The binder covers a patch of short strands and adjoining loops on a DUF736 domain-containing protein from an unclassified Micavibrio. This surface mixes aromatic and aliphatic side chains with charged groups and exposed backbone.

Target sequence: MSIIANMKKQENGSFEGKLKTATLNLHLKLQPIGDAEANDNKPDFRAKIGSFEAGAGWNKISDNQNPYISVQIDAPEFPNPIYANLVQKDDQYILIWSRQN

The binder is a nanobody (VHH), numbered sequentially along its chain rather than by an antibody scheme.

Starting sequence: QVQLVESGGGLVQAGGSLRLSCAASGSIGSIFLMGWYRQAPGKQRELVATITSRGDTKYADSVKGRFTISRDNAKNTVYLQMNSLKPEDTAVYYCRHLIREGGILEPYWGQGTQVTVSS

At the outset, the binder's CDR3 reaches the target's Lys9, Phe15, Asp44, Asn59 and Pro67, among others, while CDR1 touches Ile61 and CDR2 meets Asp63 and Gln65. Each round makes one or more swaps in the incumbent, the best design so far, and is compared with it. All structures and binding effects here are computed, not measured.

The first round pairs L98I with I104V, both in CDR3, and the prediction flags a loss of affinity. The binder's Leu98 lies against the target's Ile61 and Pro67, whereas Ile98 reaches only Ile61. The shorter Val104 keeps the target's Phe15 and meets Lys9, but gives up Ile69 and Tyr93. The binder's Thr50 also loses its hydrogen bond to Gln65. Looser packing is a plausible cause, though neither swap can be blamed individually.

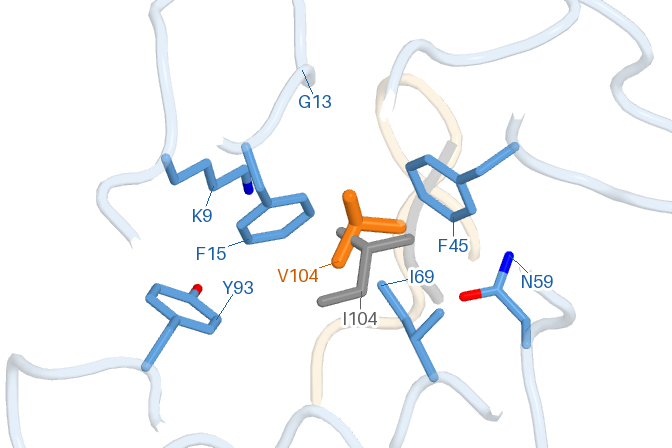
The I104V swap near target Lys9, Phe15, Ile69 and Tyr93, with the old side chain gray, the new one orange and target residues blue. Dashes in these pictures mark polar contacts in a single prediction; a bond that most other predictions lack is treated as absent in the text.

Round two tries L105I in CDR3, and there is reason to expect binding that is neither stronger nor weaker. Like leucine, isoleucine rests against the target's Asn59 and Pro67. It adds contact with Ile61 and a backbone hydrogen bond to Asn59, while the binder's Phe32 and Leu33 lose touch with Ile61. These changes may offset one another, and the starting design remains the incumbent.

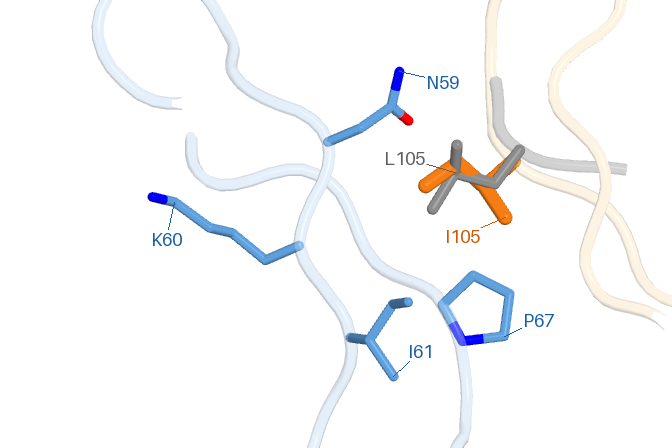
The L105I swap beside target Asn59, Ile61 and Pro67.

With I104Y and L105K introduced together in round three, predicted affinity falls sharply. The original side chains form a hydrophobic stretch of CDR3, covering the target's Phe15, Ile69, Tyr93, Asn59 and Pro67. Neither replacement can be placed reliably, so their contacts are unknown. A bulky ring or a charge could each disturb such a surface, and both swaps are dropped.

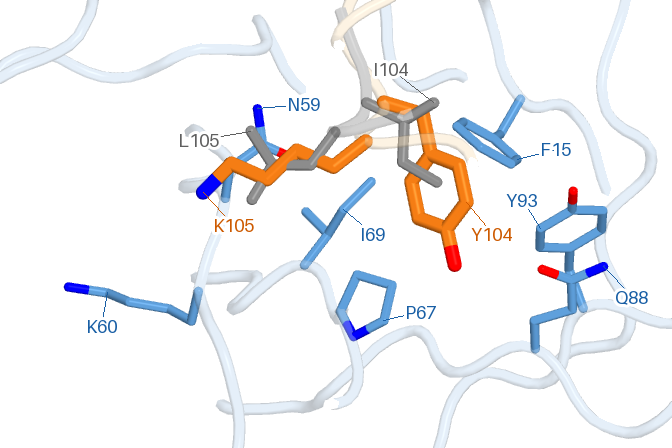
The I104Y and L105K swaps with target Phe15, Asn59, Pro67, Ile69 and Tyr93.

Round four enters G103N, also in CDR3, and the computed verdict is a severely impaired binder. Gly103 makes a backbone hydrogen bond to the target's Asn59. Asparagine keeps it, touches Pro32 and Phe45, and bonds to the backbone of Ile33 and Asp44, while the binder's Ile104 trades Ile69 for Phe45. These richer contacts do not explain the loss. Glycine may permit a loop shape that a side chain strains, and it is retained.

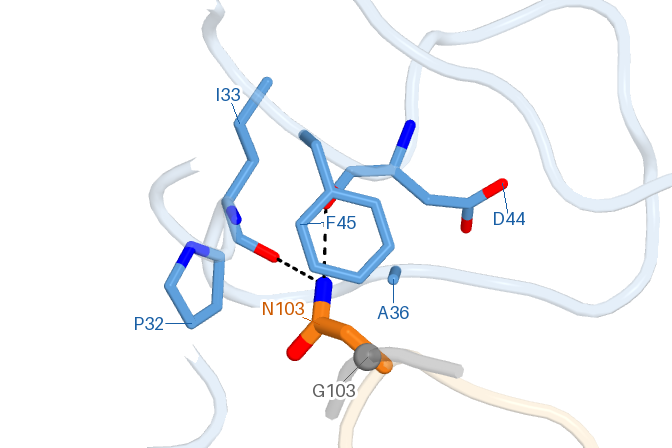
The G103N swap among target Pro32, Ile33, Asp44 and Phe45.

For round five, consider F32N in CDR1 with S53K in CDR2, a pair predicted to improve binding. The binder's Phe32 leans on the target's Ile61, which Asn32 only grazes, and neither serine nor lysine at 53 holds a lasting contact. The gains appear in CDR3, where Arg100 bonds to the backbone of the target's Ile33 and Leu105 reaches Ile61. The benefit may therefore be indirect, and it cannot be assigned to either swap. Both pass into the new incumbent.

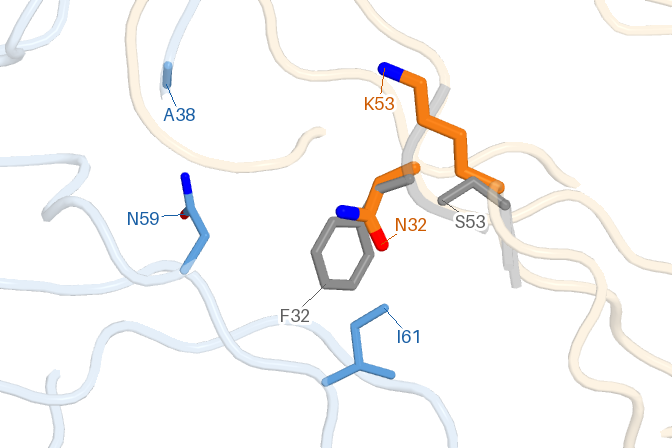
The F32N and S53K swaps with target Ala38, Asn59 and Ile61.

Round six makes N32G, which can be called neutral for predicted binding. Glycine, like asparagine, only brushes the target's Ile61, and the binder's framework residue Leu47 slips off Gln65 at no evident cost. The asparagine side chain thus seems to contribute little of its own, but the incumbent keeps it.

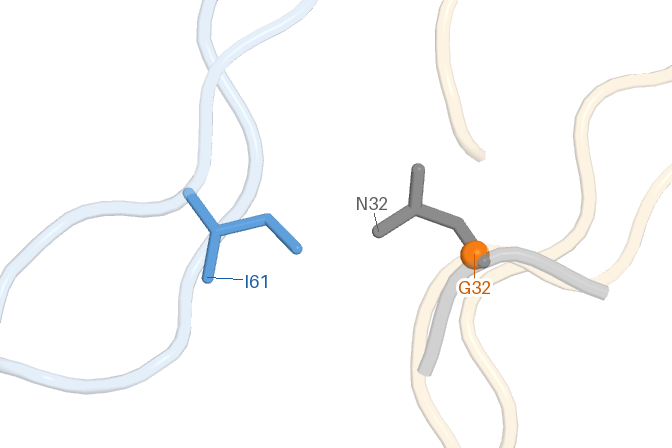
The N32G swap near target Ile61.

Round seven brings L105T, flagged for a large loss of predicted affinity. Threonine preserves the backbone hydrogen bond to the target's Asn59 and the contact with Pro67, but no longer covers Asn59 or Ile61. The binder's Arg100 also loses its bond to Ile33, and a new one from Arg96 to Asn66 does not compensate. Since isoleucine is tolerated and is likewise branched at the beta carbon, threonine's smaller size and polar hydroxyl are the likelier problems.

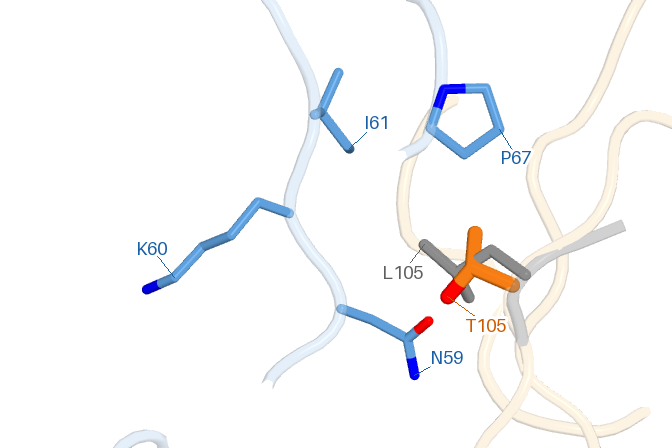
The L105T swap beside target Asn59, Ile61 and Pro67.

In round eight, the CDR3 swap G102R is expected to make binding stronger. Gly102 has only a glancing contact with the target's Pro32, whereas arginine lies against Asn12 in a target loop. The long side chain probably helps by extending the interface onto surface that glycine cannot reach. Arg102 joins the incumbent.

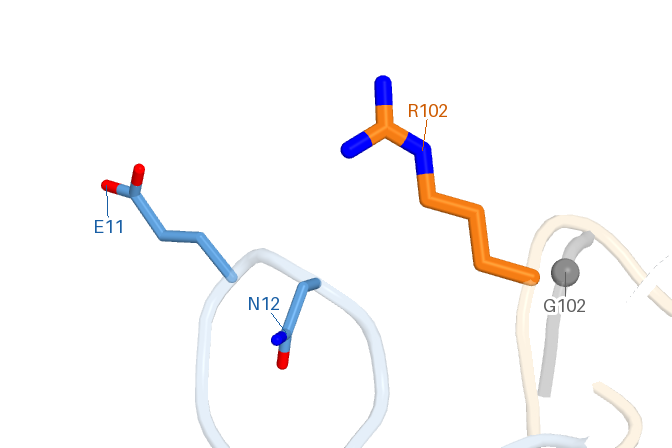
The G102R swap near target Glu11 and Asn12.

When round nine introduces T50H in CDR2, modelled affinity drops steeply. Thr50 both hydrogen-bonds to the target's Gln65 and nestles against it, while histidine keeps only the bond. Elsewhere, the binder's Lys58 loses the backbone of Asp63, Leu98 leaves Pro67, and Ile104 shifts from Ile69 to Phe45. Such scattered changes suggest that the larger ring nudges the whole binder out of position, so threonine stays.

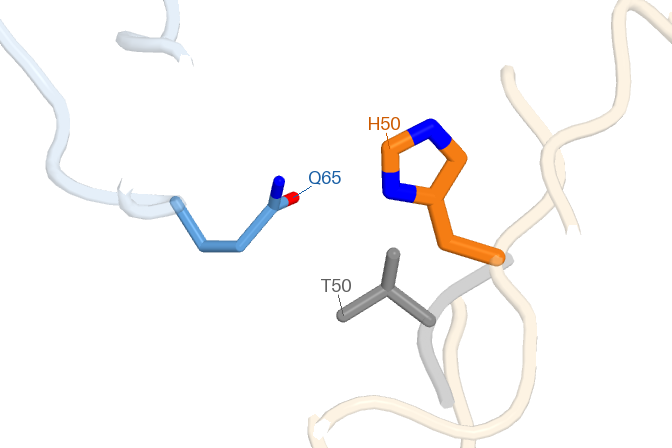
The T50H swap beside target Gln65.

The entry for round ten is I104P, and the predicted verdict is an improved binder. In the incumbent, Ile104 touches the target's Phe15 and Ile69. Proline keeps Phe15, leaves Ile69, and settles against Gly13 and Phe45. Its compact ring suits aromatic neighbours and restricts the backbone, which may steady CDR3. Small size alone is a doubtful explanation, since the earlier pair containing valine fares worse. Pro104 is carried forward.

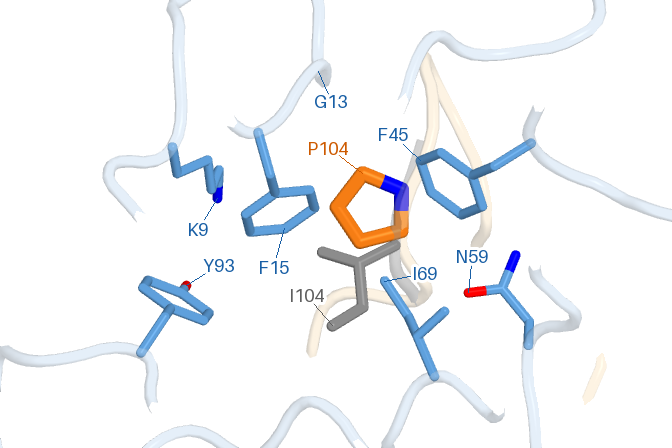
The I104P swap among target Gly13, Phe15, Phe45 and Ile69.

Consider next L105S, which in round eleven is predicted to worsen binding greatly. Leucine spans the target's Asn59, Ile61 and Pro67, but the serine variant yields no dependable bound arrangement. Serine is smaller even than threonine, so the result is consistent with a need for nonpolar bulk at this position.

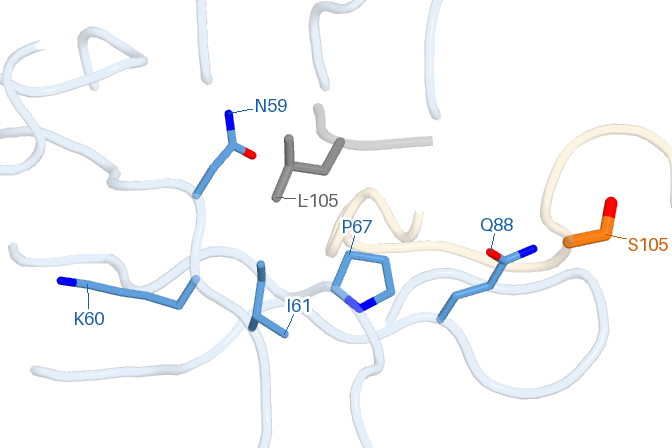
The L105S variant laid onto the earlier design's pose, with target Asn59, Ile61 and Pro67.

Round twelve tests R100L in CDR3, a heavy loser for predicted binding. Arg100 lies along the target's Asp44, forms a salt bridge with it, and hydrogen-bonds to the backbone of both Ile33 and Asp44. A leucine side chain offers neither the charge nor the hydrogen-bond donors, and its position in the complex is uncertain. The arginine appears to be an anchor, and the incumbent retains it.

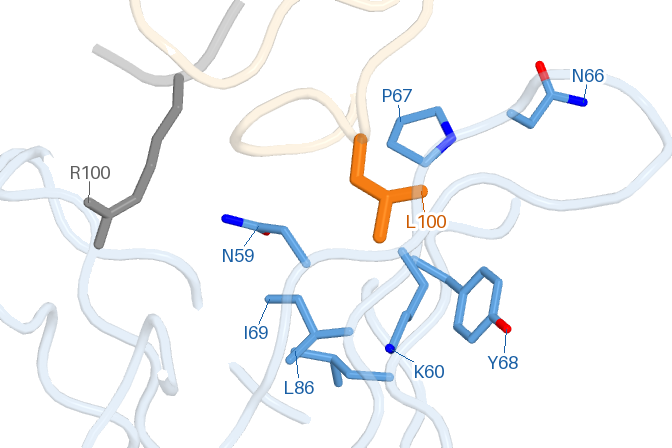
The R100L variant laid onto the earlier design's pose, with target Asn59, Asn66, Pro67, Tyr68 and Ile69.

Round thirteen turns to L105H, and the computation flags a major affinity loss. Leucine's fit against the target's Asn59, Ile61 and Pro67 gives way to a complex too uncertain to interpret. Histidine has bulk, but it is flat and polar. Taken with the other swaps at 105, this suggests that the site needs aliphatic character as well as size.

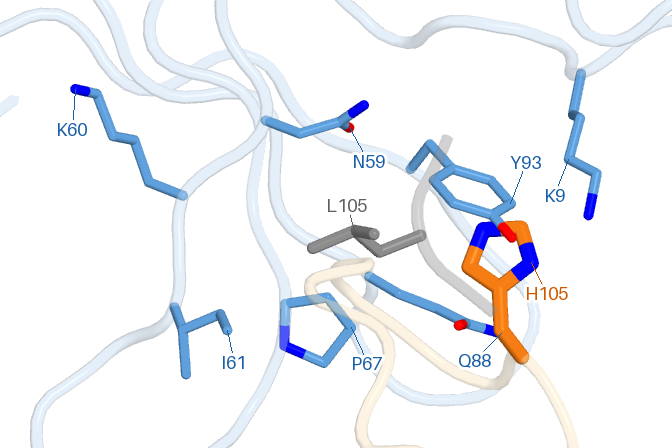
The L105H variant laid onto the earlier design's pose, with target Asn59, Ile61 and Pro67.

For K58H in round fourteen, the expectation is essentially unchanged binding. This CDR2 lysine bonds to the backbone of the target's Asp63 and rests against Gln65. Histidine keeps only the Gln65 contact, and the binder's Leu47 returns to Gln65 as well. The hydrogen bond seems either minor or readily offset. With no gain, the incumbent stands.

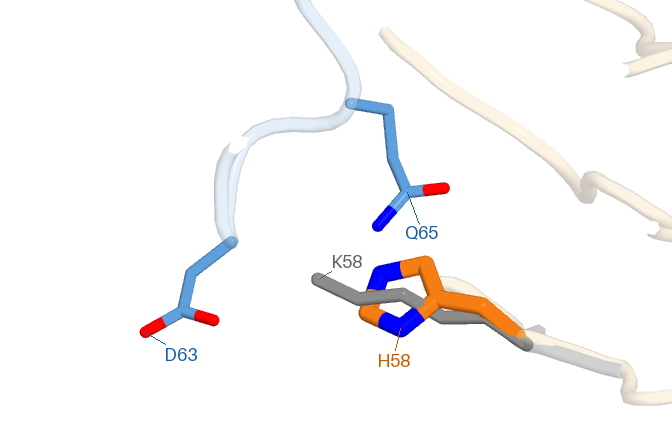
The K58H swap near target Asp63 and Gln65.

With E106Y introduced into CDR3 in round fifteen, predicted affinity falls. Glu106 forms a salt bridge with the target's Lys9. Tyrosine hydrogen-bonds to that lysine and lies against it, but carries no complementary charge, and the binder's neighbouring Leu105 loses its backbone bond to Asn59. The ion pair probably helps to seat this end of the loop, and glutamate is kept.

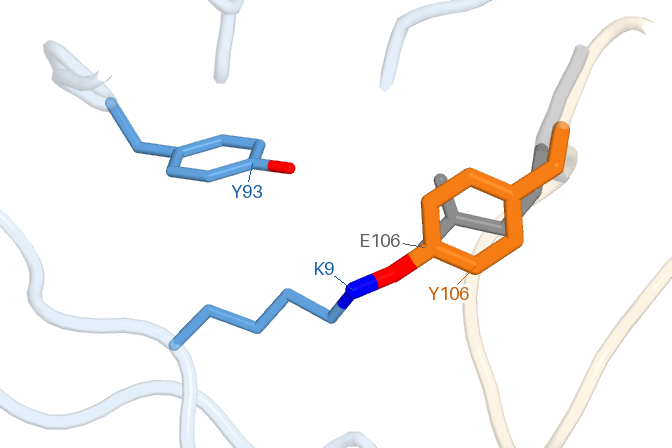
The E106Y swap beside target Lys9 and Tyr93.

Round sixteen enters R102N, and the modelled verdict is an equivalent binder. In the present incumbent, Arg102 touches the target's Asn12 and also hydrogen-bonds to the backbone of Glu11. Asparagine gives up the former and keeps the latter. Reaching this loop with a hydrogen bond therefore appears sufficient, even without a positive charge. The incumbent is unchanged.

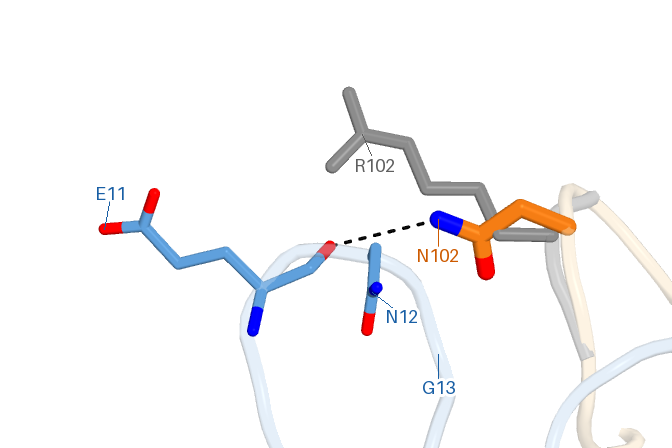
The R102N swap near target Glu11, Asn12 and Gly13.

The best design overall is the one from round ten, carrying F32N, S53K, G102R and I104P. It is predicted to bind far better than the starting nanobody, and its interface is modelled with confidence.

Final sequence: QVQLVESGGGLVQAGGSLRLSCAASGSIGSINLMGWYRQAPGKQRELVATITKRGDTKYADSVKGRFTISRDNAKNTVYLQMNSLKPEDTAVYYCRHLIRERGPLEPYWGQGTQVTVSS

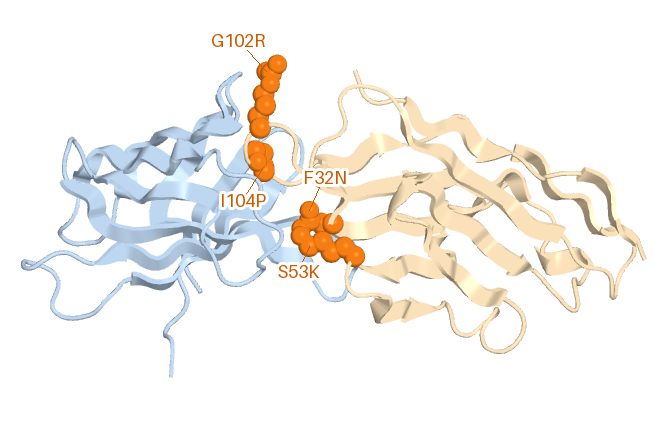
The whole final complex, with the target pale blue, the binder pale orange and the side chains that differ from the start as orange spheres.

Against this target, the predictions favor an interface carried mainly by CDR3, with a hydrophobic centre held between charged anchors. The binder's position 105 calls for leucine or isoleucine over the target's Asn59, Ile61 and Pro67, supported by Leu98. Proline is the preferred residue among those tried at 104, facing Gly13, Phe15 and Phe45, and glycine is favored just before it. On either side, the binder's Arg100 pairs with the target's Asp44, and Glu106 with Lys9. Position 102 does well with a polar side chain, arginine or asparagine, that reaches the loop at Glu11 and Asn12. In CDR2, the compact Thr50 suits the target's Gln65, while position 58, like 32 in CDR1, allows some latitude.

The predictions argue against small or polar residues at 105, asparagine in place of Gly103, a bulky ring such as histidine at 50, and the removal of either salt bridge, especially the one made by Arg100.